# Designing a minibinder for a cupin type-2 domain-containing protein

Target sequence: MVSLQSLDDLEGEPHAELFPGEEPQTIRLSLDEGEEIAPHQHPDRQIVFHQLSGAVDVTLGEETYELSPGDVARFDGDQYVSPKARSDSEALLVLAPREE

Starting binder: GKSGKVVRVLLSNGYEFKDFENMTFEEFMEILKKHEAYKKGNGFVFVELTENGKKYRKYFPVFNIESEEEMKKVFKEIKETYFELKNR

The predicted pose of the binder on its target:
Amino acid sequence: MVSLQSLDDLEGEPHAELFPGEEPQTIRLSLDEGEEIAPHQHPDRQIVFHQLSGAVDVTLGEETYELSPGDVARFDGDQYVSPKARSDSEALLVLAPREE
Amino acid sequence: GKSGKVVRVLLSNGYEFKDFENMTFEEFMEILKKHEAYKKGNGFVFVELTENGKKYRKYFPVFNIESEEEMKKVFKEIKETYFELKNR
Repeated sequence: MVSLQSLDDLEGEPHAELFPGEEPQTIRLSLDEGEEIAPHQHPDRQIVFHQLSGAVDVTLGEETYELSPGDVARFDGDQYVSPKARSDSEALLVLAPREE
Repeated sequence: GKSGKVVRVLLSNGYEFKDFENMTFEEFMEILKKHEAYKKGNGFVFVELTENGKKYRKYFPVFNIESEEEMKKVFKEIKETYFELKNR
């Protein structure tokens, strides 16, 4: 059995869930140029952040990382994360359960 | 429209917070609870500036906040952003 979802068919900003209620939680992040999400956590998650289009500055705690299309970052969701779009951007996020 | 500048506060399900500038923390929390905005992945409050046909949004997640103290800080930041944009 496969769950299949096209990103262009989703509705919702800044997050659109691809497979609601299914693990791992999978999210399309959409931000227009200059938009941002305030610092927040995803407790007990490991996050894979795949930048698809545009550029985003991702702040993790006190460090900021610039992601360009094709970049993939993996980080601990217990950190405070805050993305800010340098240009109209989309990314794919996978929030996997964190193992001890 | 007339002024060219509109600032709104909305929940990610489309609900608009009315009279936000006078809203108390308790009223804010009642609205979040009514709309189940605490659920993962969909719980954003955002402040939206519309000016000359362009929109700008700052999103404030409300889904992974476990303490009342932390939620009060988020509410304060939303208010600050609202007034900053309104006074710009």

Every structure and binding outcome here comes from prediction rather than measurement.

## The binder's third strand

Problem: Would swapping the starting binder for the Arg57Tyr/Pro61Lys mutant improve predicted binding?

Solution: No, it is a large setback. Binder Arg57 forms a salt bridge with target Glu13, while binder Pro61 rests against target Ile37 and His40. The mutant cannot be placed reliably. Losing either interaction could be responsible.

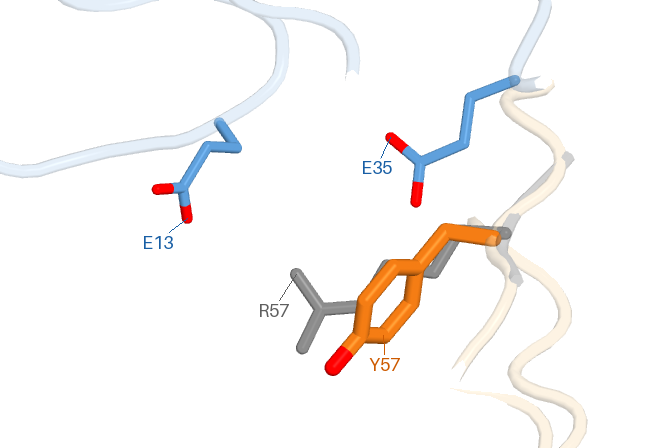
Arg57Tyr overlaid on the parent's pose near target Glu13 and Glu35, with the old side chain gray, the new one orange and target residues blue. The close-ups each come from a single predicted structure, whose polar contacts are dashed; the description keeps to bonds found in a majority of the models.

Problem: Does the Arg57Glu/Phe63Met mutant outperform the parent sequence?

Solution: No, it is predicted to underperform badly, with no dependable binding arrangement. Glutamate would bring negative charge toward target Glu13 and Glu35, suggesting repulsion, though replacing binder Phe63, which lies against target His42, may contribute.

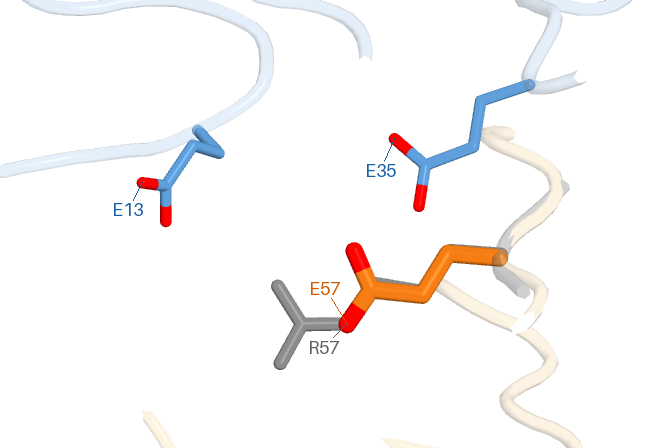
Arg57Glu overlaid on the parent's pose near target Glu13 and Glu35.

Problem: Might Lys55Glu with Tyr59Arg make this binder weaker or stronger?

Solution: Far weaker, by prediction. Binder Lys55 only grazes target Glu35, but binder Tyr59 nestles among target Glu13, Pro14, Leu31 and Ile37. This largely nonpolar patch probably suits a ring better than a charge, although the mutant yields no trustworthy structure.

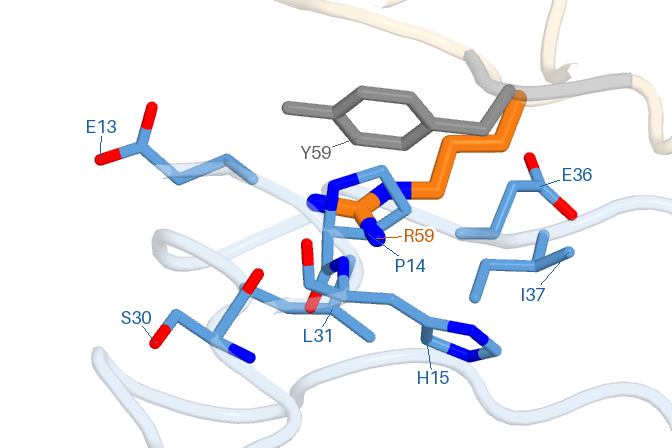
Tyr59Arg overlaid on the parent's pose near target Pro14, Leu31 and Ile37.

Problem: Is this binder improved by Tyr59Lys with Asn64Ser?

Solution: It appears not; predicted binding worsens sharply, and placement is uncertain. A charge again replaces the ring, and serine may be too short to keep binder Asn64's hydrogen bond to the backbone of target Gln41.

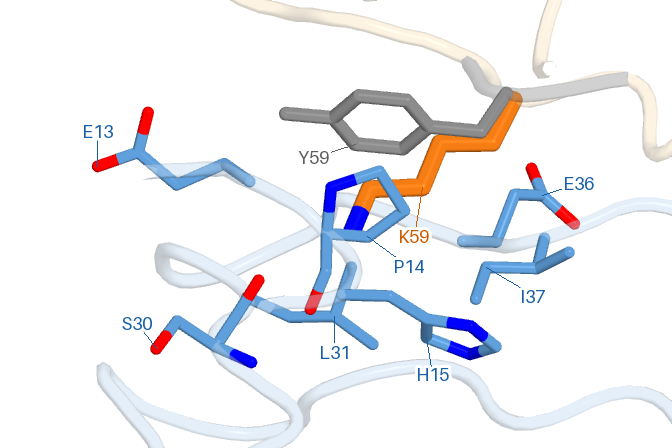
Tyr59Lys overlaid on the parent's pose near target Pro14, Leu31 and Ile37.

Problem: Lys18Pro with Tyr59Trp: keep or toss?

Solution: Keep; predicted binding improves, and this becomes the parent sequence. Binder Trp59 gives up target Leu31 but still covers Glu13, Pro14 and Ile37, preserves backbone pairing with Glu36 and Ala38, and adds a hydrogen bond to Glu35. Binder Arg57 gains salt bridges to target Asp32 and Glu35. Binder position 18 makes no lasting contact either way, so tryptophan is the likelier cause, though unproven.

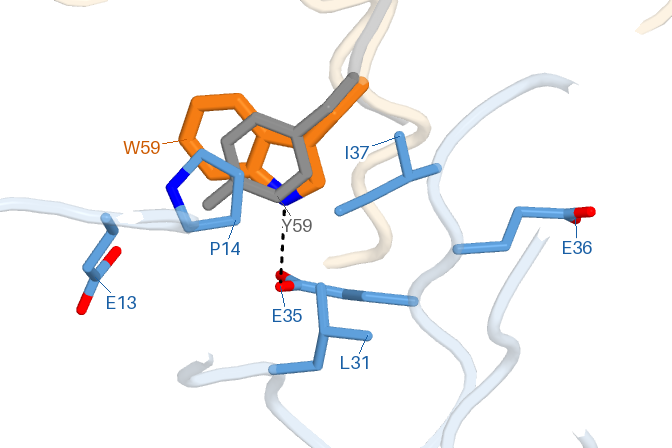
Tyr59Trp beside target Glu13, Pro14, Glu35 and Ile37.

## The binder's loops and adjoining strands

Problem: Would swapping the parent sequence for the Asn13Asp/Glu66Lys mutant improve predicted binding?

Solution: Yes, and both substitutions carry forward. Contacts explain little: binder position 13 stays unengaged, and binder Lys66 merely brushes target Pro43. Removing a negative charge near an acidic target might help.

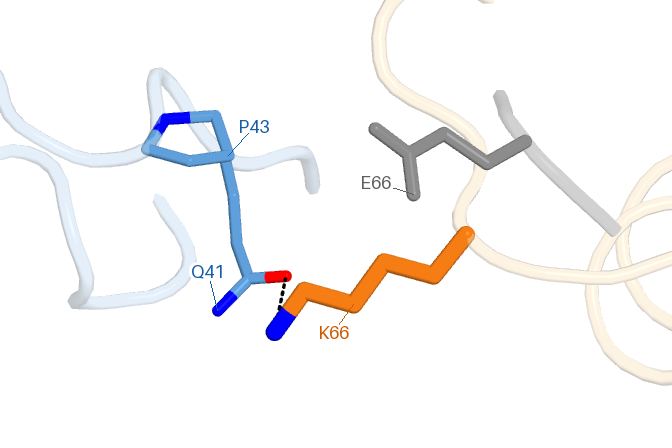
Glu66Lys beside target Gln41 and Pro43.

Problem: Does the Phe44Val/Lys66Leu mutant outperform the parent sequence?

Solution: No, it is predicted to underperform. Phe44, on the binder's second strand, spans target Pro14, His15 and Ile37, whereas valine reaches only Pro14. Binder Leu66 has no stable contact, and binder Ile65 replaces Asn64 against target Pro43. Reduced coverage at 44 is a plausible cause, but the loop changes may matter too.

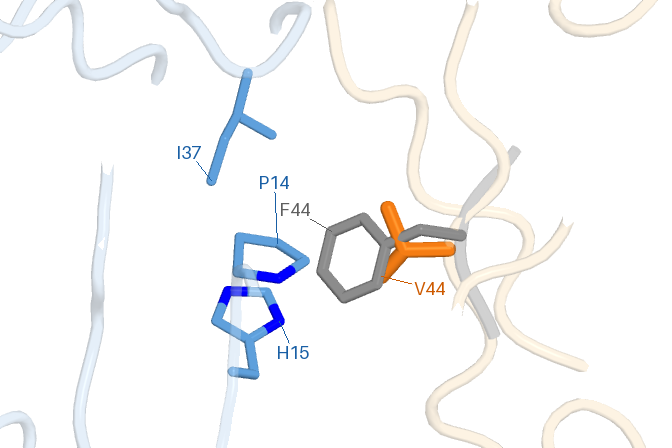
Phe44Val beside target Pro14, His15 and Ile37.

Problem: Might Phe44Met with Arg57Asp weaken or strengthen binding?

Solution: Predicted binding is much weaker, and no convincing complex emerges. Aspartate cannot replace binder Arg57's salt bridges to target Glu13, Asp32 and Glu35, and probably repels those acids. Losing binder Phe44's ring may add to the cost.

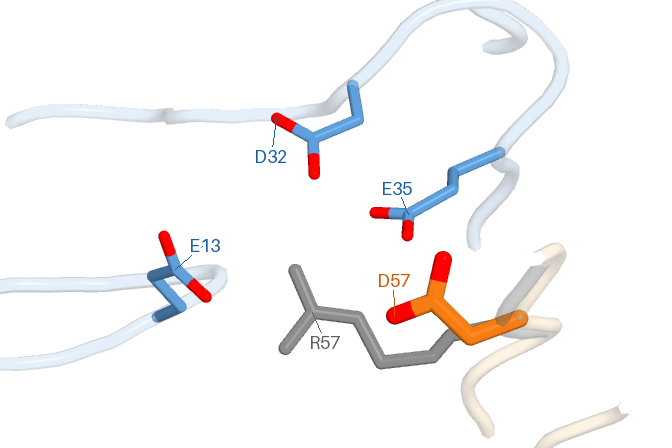
Arg57Asp overlaid on the parent's pose near target Glu13, Asp32 and Glu35.

Problem: Is this binder improved by Lys58Val with Asn64Ile?

Solution: It appears not; modelled binding worsens greatly. Binder Val58 keeps contact with target Glu36 but loses Ala38. Binder Ile64, whose side chain cannot hydrogen-bond, leaves target Gln41 and Pro43 for His40. Binder Arg57 also loses target Asp32, and binder Phe63 loses target His42, suggesting a disturbance across the interface.

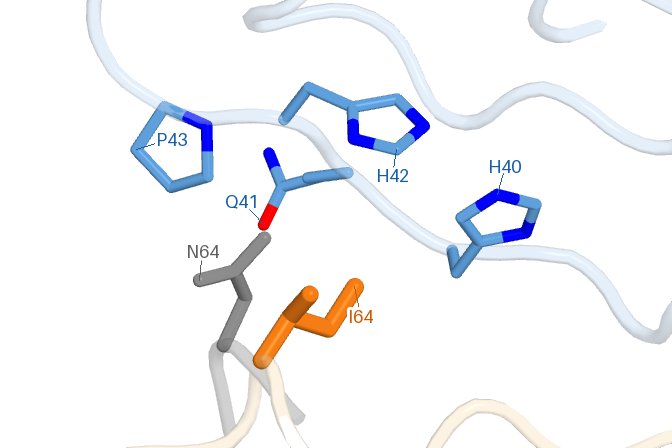
Asn64Ile beside target His40, Gln41, His42 and Pro43.

Problem: Phe44Tyr with Lys58Val: keep or toss?

Solution: Toss; predicted binding is far worse. Binder Tyr44 gains a hydrogen bond to target His15 but loses Ile37, and binder Val58 again misses target Ala38. Appearing in both poor mutants makes Lys58Val suspect, though it is never tested alone. An added hydrogen bond does not guarantee a better design.

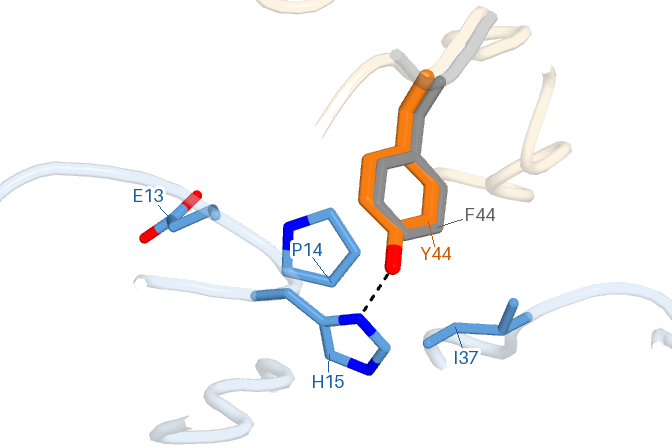
Phe44Tyr beside target Pro14, His15 and Ile37.

Problem: Would swapping the parent sequence for the Asn42Lys/Gly43Leu mutant improve predicted binding?

Solution: Yes, and both join the parent sequence. Binder Asn42 scarcely reaches target Glu17, while the longer, positive lysine lies against it and forms a salt bridge. That likely helps. Binder Leu43 makes no persistent contact, but could influence the loop's shape.

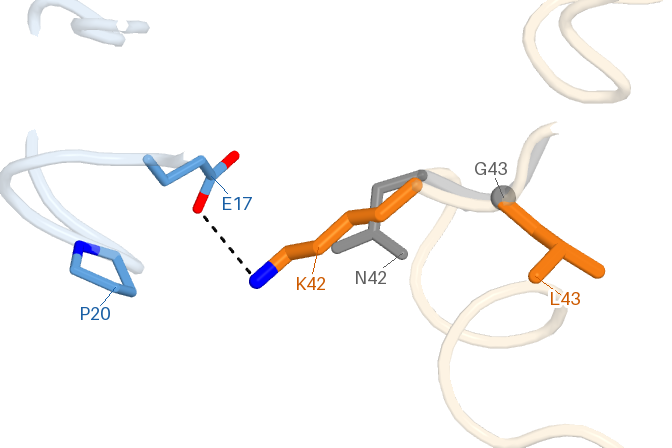
Asn42Lys and Gly43Leu beside target Glu17 and Pro20.

## The strand pairing and its flanks

Problem: Does the Trp59Phe/Phe63Ile mutant outperform the parent sequence?

Solution: No, its predicted binding falls far short. Binder Phe59 maintains the backbone pairing but trades target Glu13 for Leu31, and binder Ile63 loses faint contacts with target His15 and His42. The links from binder Arg57 to target Asp32 and from binder Asn64 to target Gln41 also vanish, so some damage may be indirect.

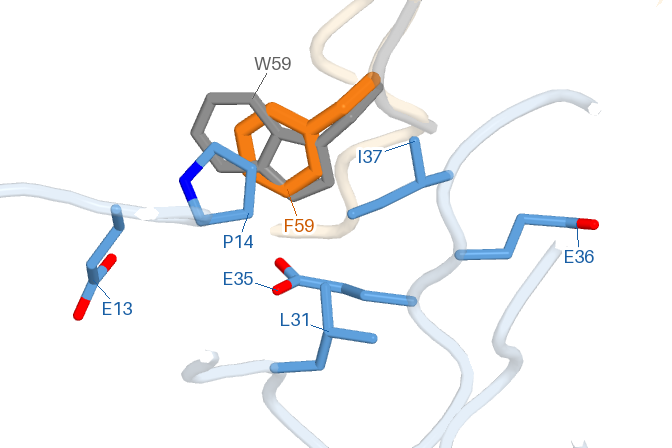
Trp59Phe beside target Glu13, Pro14, Leu31 and Ile37.

Problem: Might Arg57Met with Phe63Glu make this binder weaker or stronger?

Solution: It is expected to be far weaker, and it finds no reliable position on the target. Methionine is long but uncharged, which suggests that length cannot replace arginine's salt bridges. The new acid at binder position 63 could also be unfavorable.

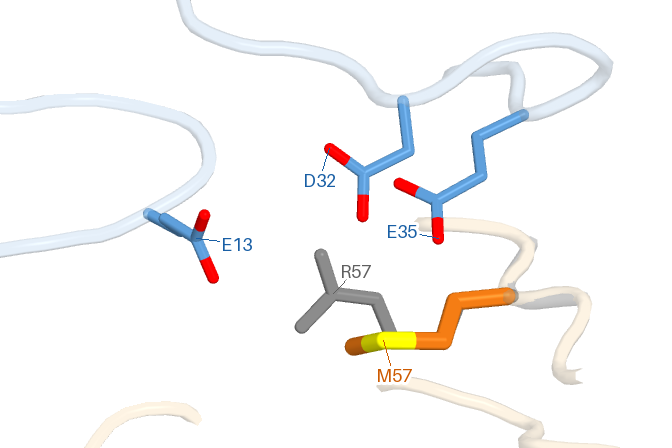
Arg57Met overlaid on the parent's pose near target Glu13, Asp32 and Glu35.

Problem: Is this binder improved by Trp59Val with Pro61Phe?

Solution: It appears not; computed binding drops steeply. Binder Phe61 adds contacts with target His15 and His42, and binder Phe46 reaches target Pro14. However, binder Val59, Phe44, Tyr56 and Arg57 lose target Glu13, Ile37, Glu35 and Asp32, respectively. Shifting bulk along the strand seems to spoil the surrounding fit.

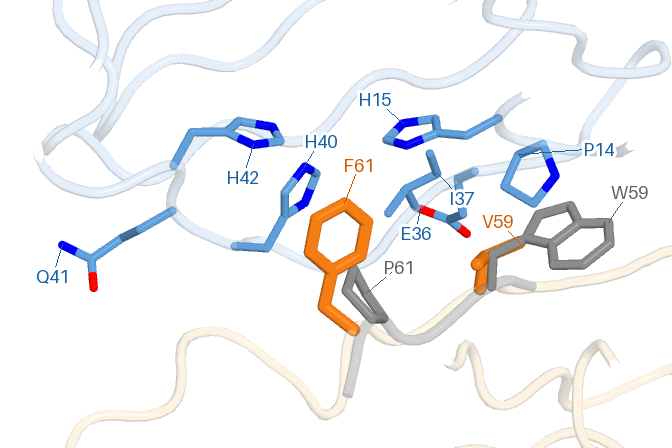
Trp59Val and Pro61Phe beside target Pro14, His15, Ile37, His40 and His42.

Problem: Lys58Tyr with Trp59Tyr: keep or toss?

Solution: Toss; predicted binding worsens. Binder Tyr58 only skims target Glu36, and binder Tyr56 loses its hydrogen bond to that residue. Binder Tyr59 still covers the nonpolar patch and binder Phe63 gains target His40, but binder Arg57 loses its bridge to target Asp32 and its packing against Glu35. Every replacement of Trp59 loses that bridge, hinting that tryptophan helps position the arginine.

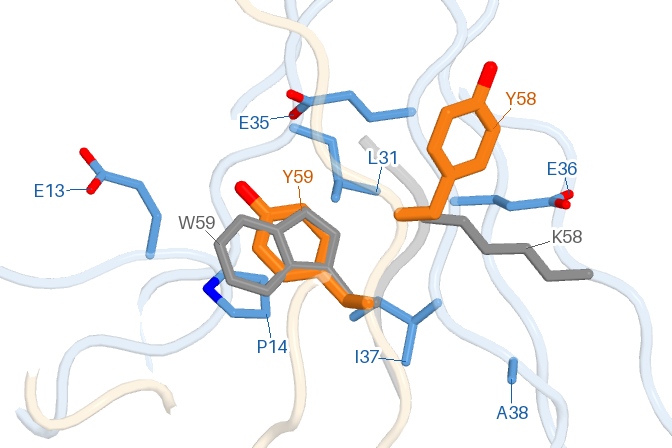
Lys58Tyr and Trp59Tyr beside target Pro14, Leu31, Glu35, Glu36 and Ile37.

Problem: Would swapping the parent sequence for the Lys42Asn/Pro61Leu mutant improve predicted binding?

Solution: No, it is a setback. Binder Asn42 cannot form the salt bridge with target Glu17, and binder Leu61 retains target His40 but not Ile37. Binder Asn64 also parts from target Gln41 and Pro43, perhaps because rigid proline helps orient the following loop. Either substitution could be at fault.

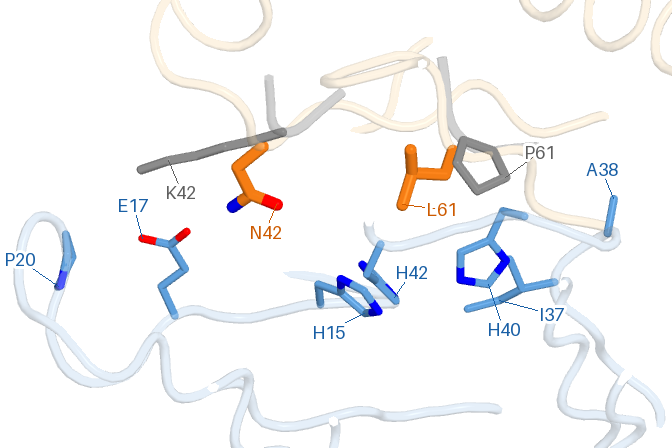
Lys42Asn and Pro61Leu beside target Glu17, Ile37 and His40.

Problem: Does the Arg57Glu/Asn64Phe mutant outperform the parent sequence?

Solution: No, it is predicted to underperform by a wide margin. Binder Glu57 makes a backbone hydrogen bond with target Glu36, but its charge sits close to target Glu13 and Glu35, probably turning attraction into repulsion. Binder Phe64 lies against target His40, Gln41 and Tyr80, without asparagine's hydrogen bond.

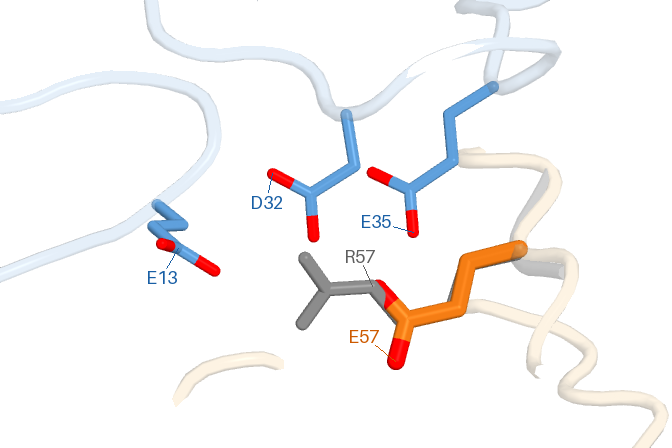
Arg57Glu beside target Glu13, Asp32 and Glu35.

## The whole interface

The best design carries Asn13Asp, Lys18Pro, Asn42Lys, Gly43Leu, Tyr59Trp and Glu66Lys. It is predicted to bind far better than the starting binder, with a confidently modelled interface.

Final binder: GKSGKVVRVLLSDGYEFPDFENMTFEEFMEILKKHEAYKKGKLFVFVELTENGKKYRKWFPVFNIKSEEEMKKVFKEIKETYFELKNR

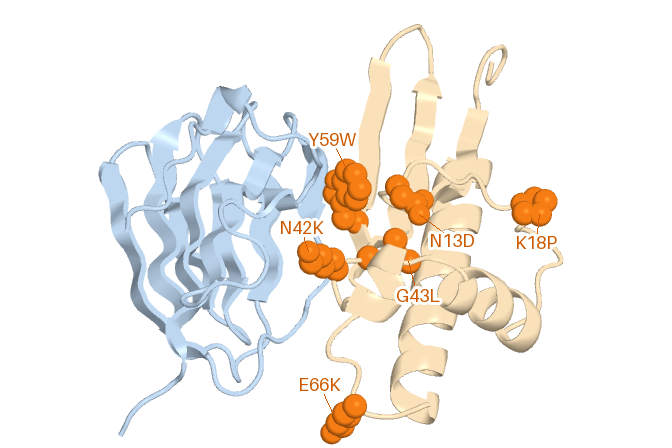
The final complex, with the target pale blue, the binder pale orange and side chains that differ from the start as orange spheres.

Because the substitutions come in pairs, preferences at single positions remain inferences. The predictions favor a binder strand that pairs its backbone with target Glu36 and Ala38. On it, they favor arginine at 57, facing target Glu13, Asp32 and Glu35, and a large aromatic at 59, preferably tryptophan, covering target Pro14 and Ile37.

Around that core, they favor binder Phe44 and Pro61 for nonpolar packing against target Ile37, binder Lys58 alongside target Glu36, a positive binder Lys42 for target Glu17, and binder Asn64 as a hydrogen-bond donor to target Gln41. Binder Tyr56 and Phe60 also contact the target but are never varied.

The predictions disfavor mutants that remove or reverse the charge at binder position 57, put a charged or small residue at 59, place valine at 58, or gain a local contact at the expense of the surrounding salt bridges and packing.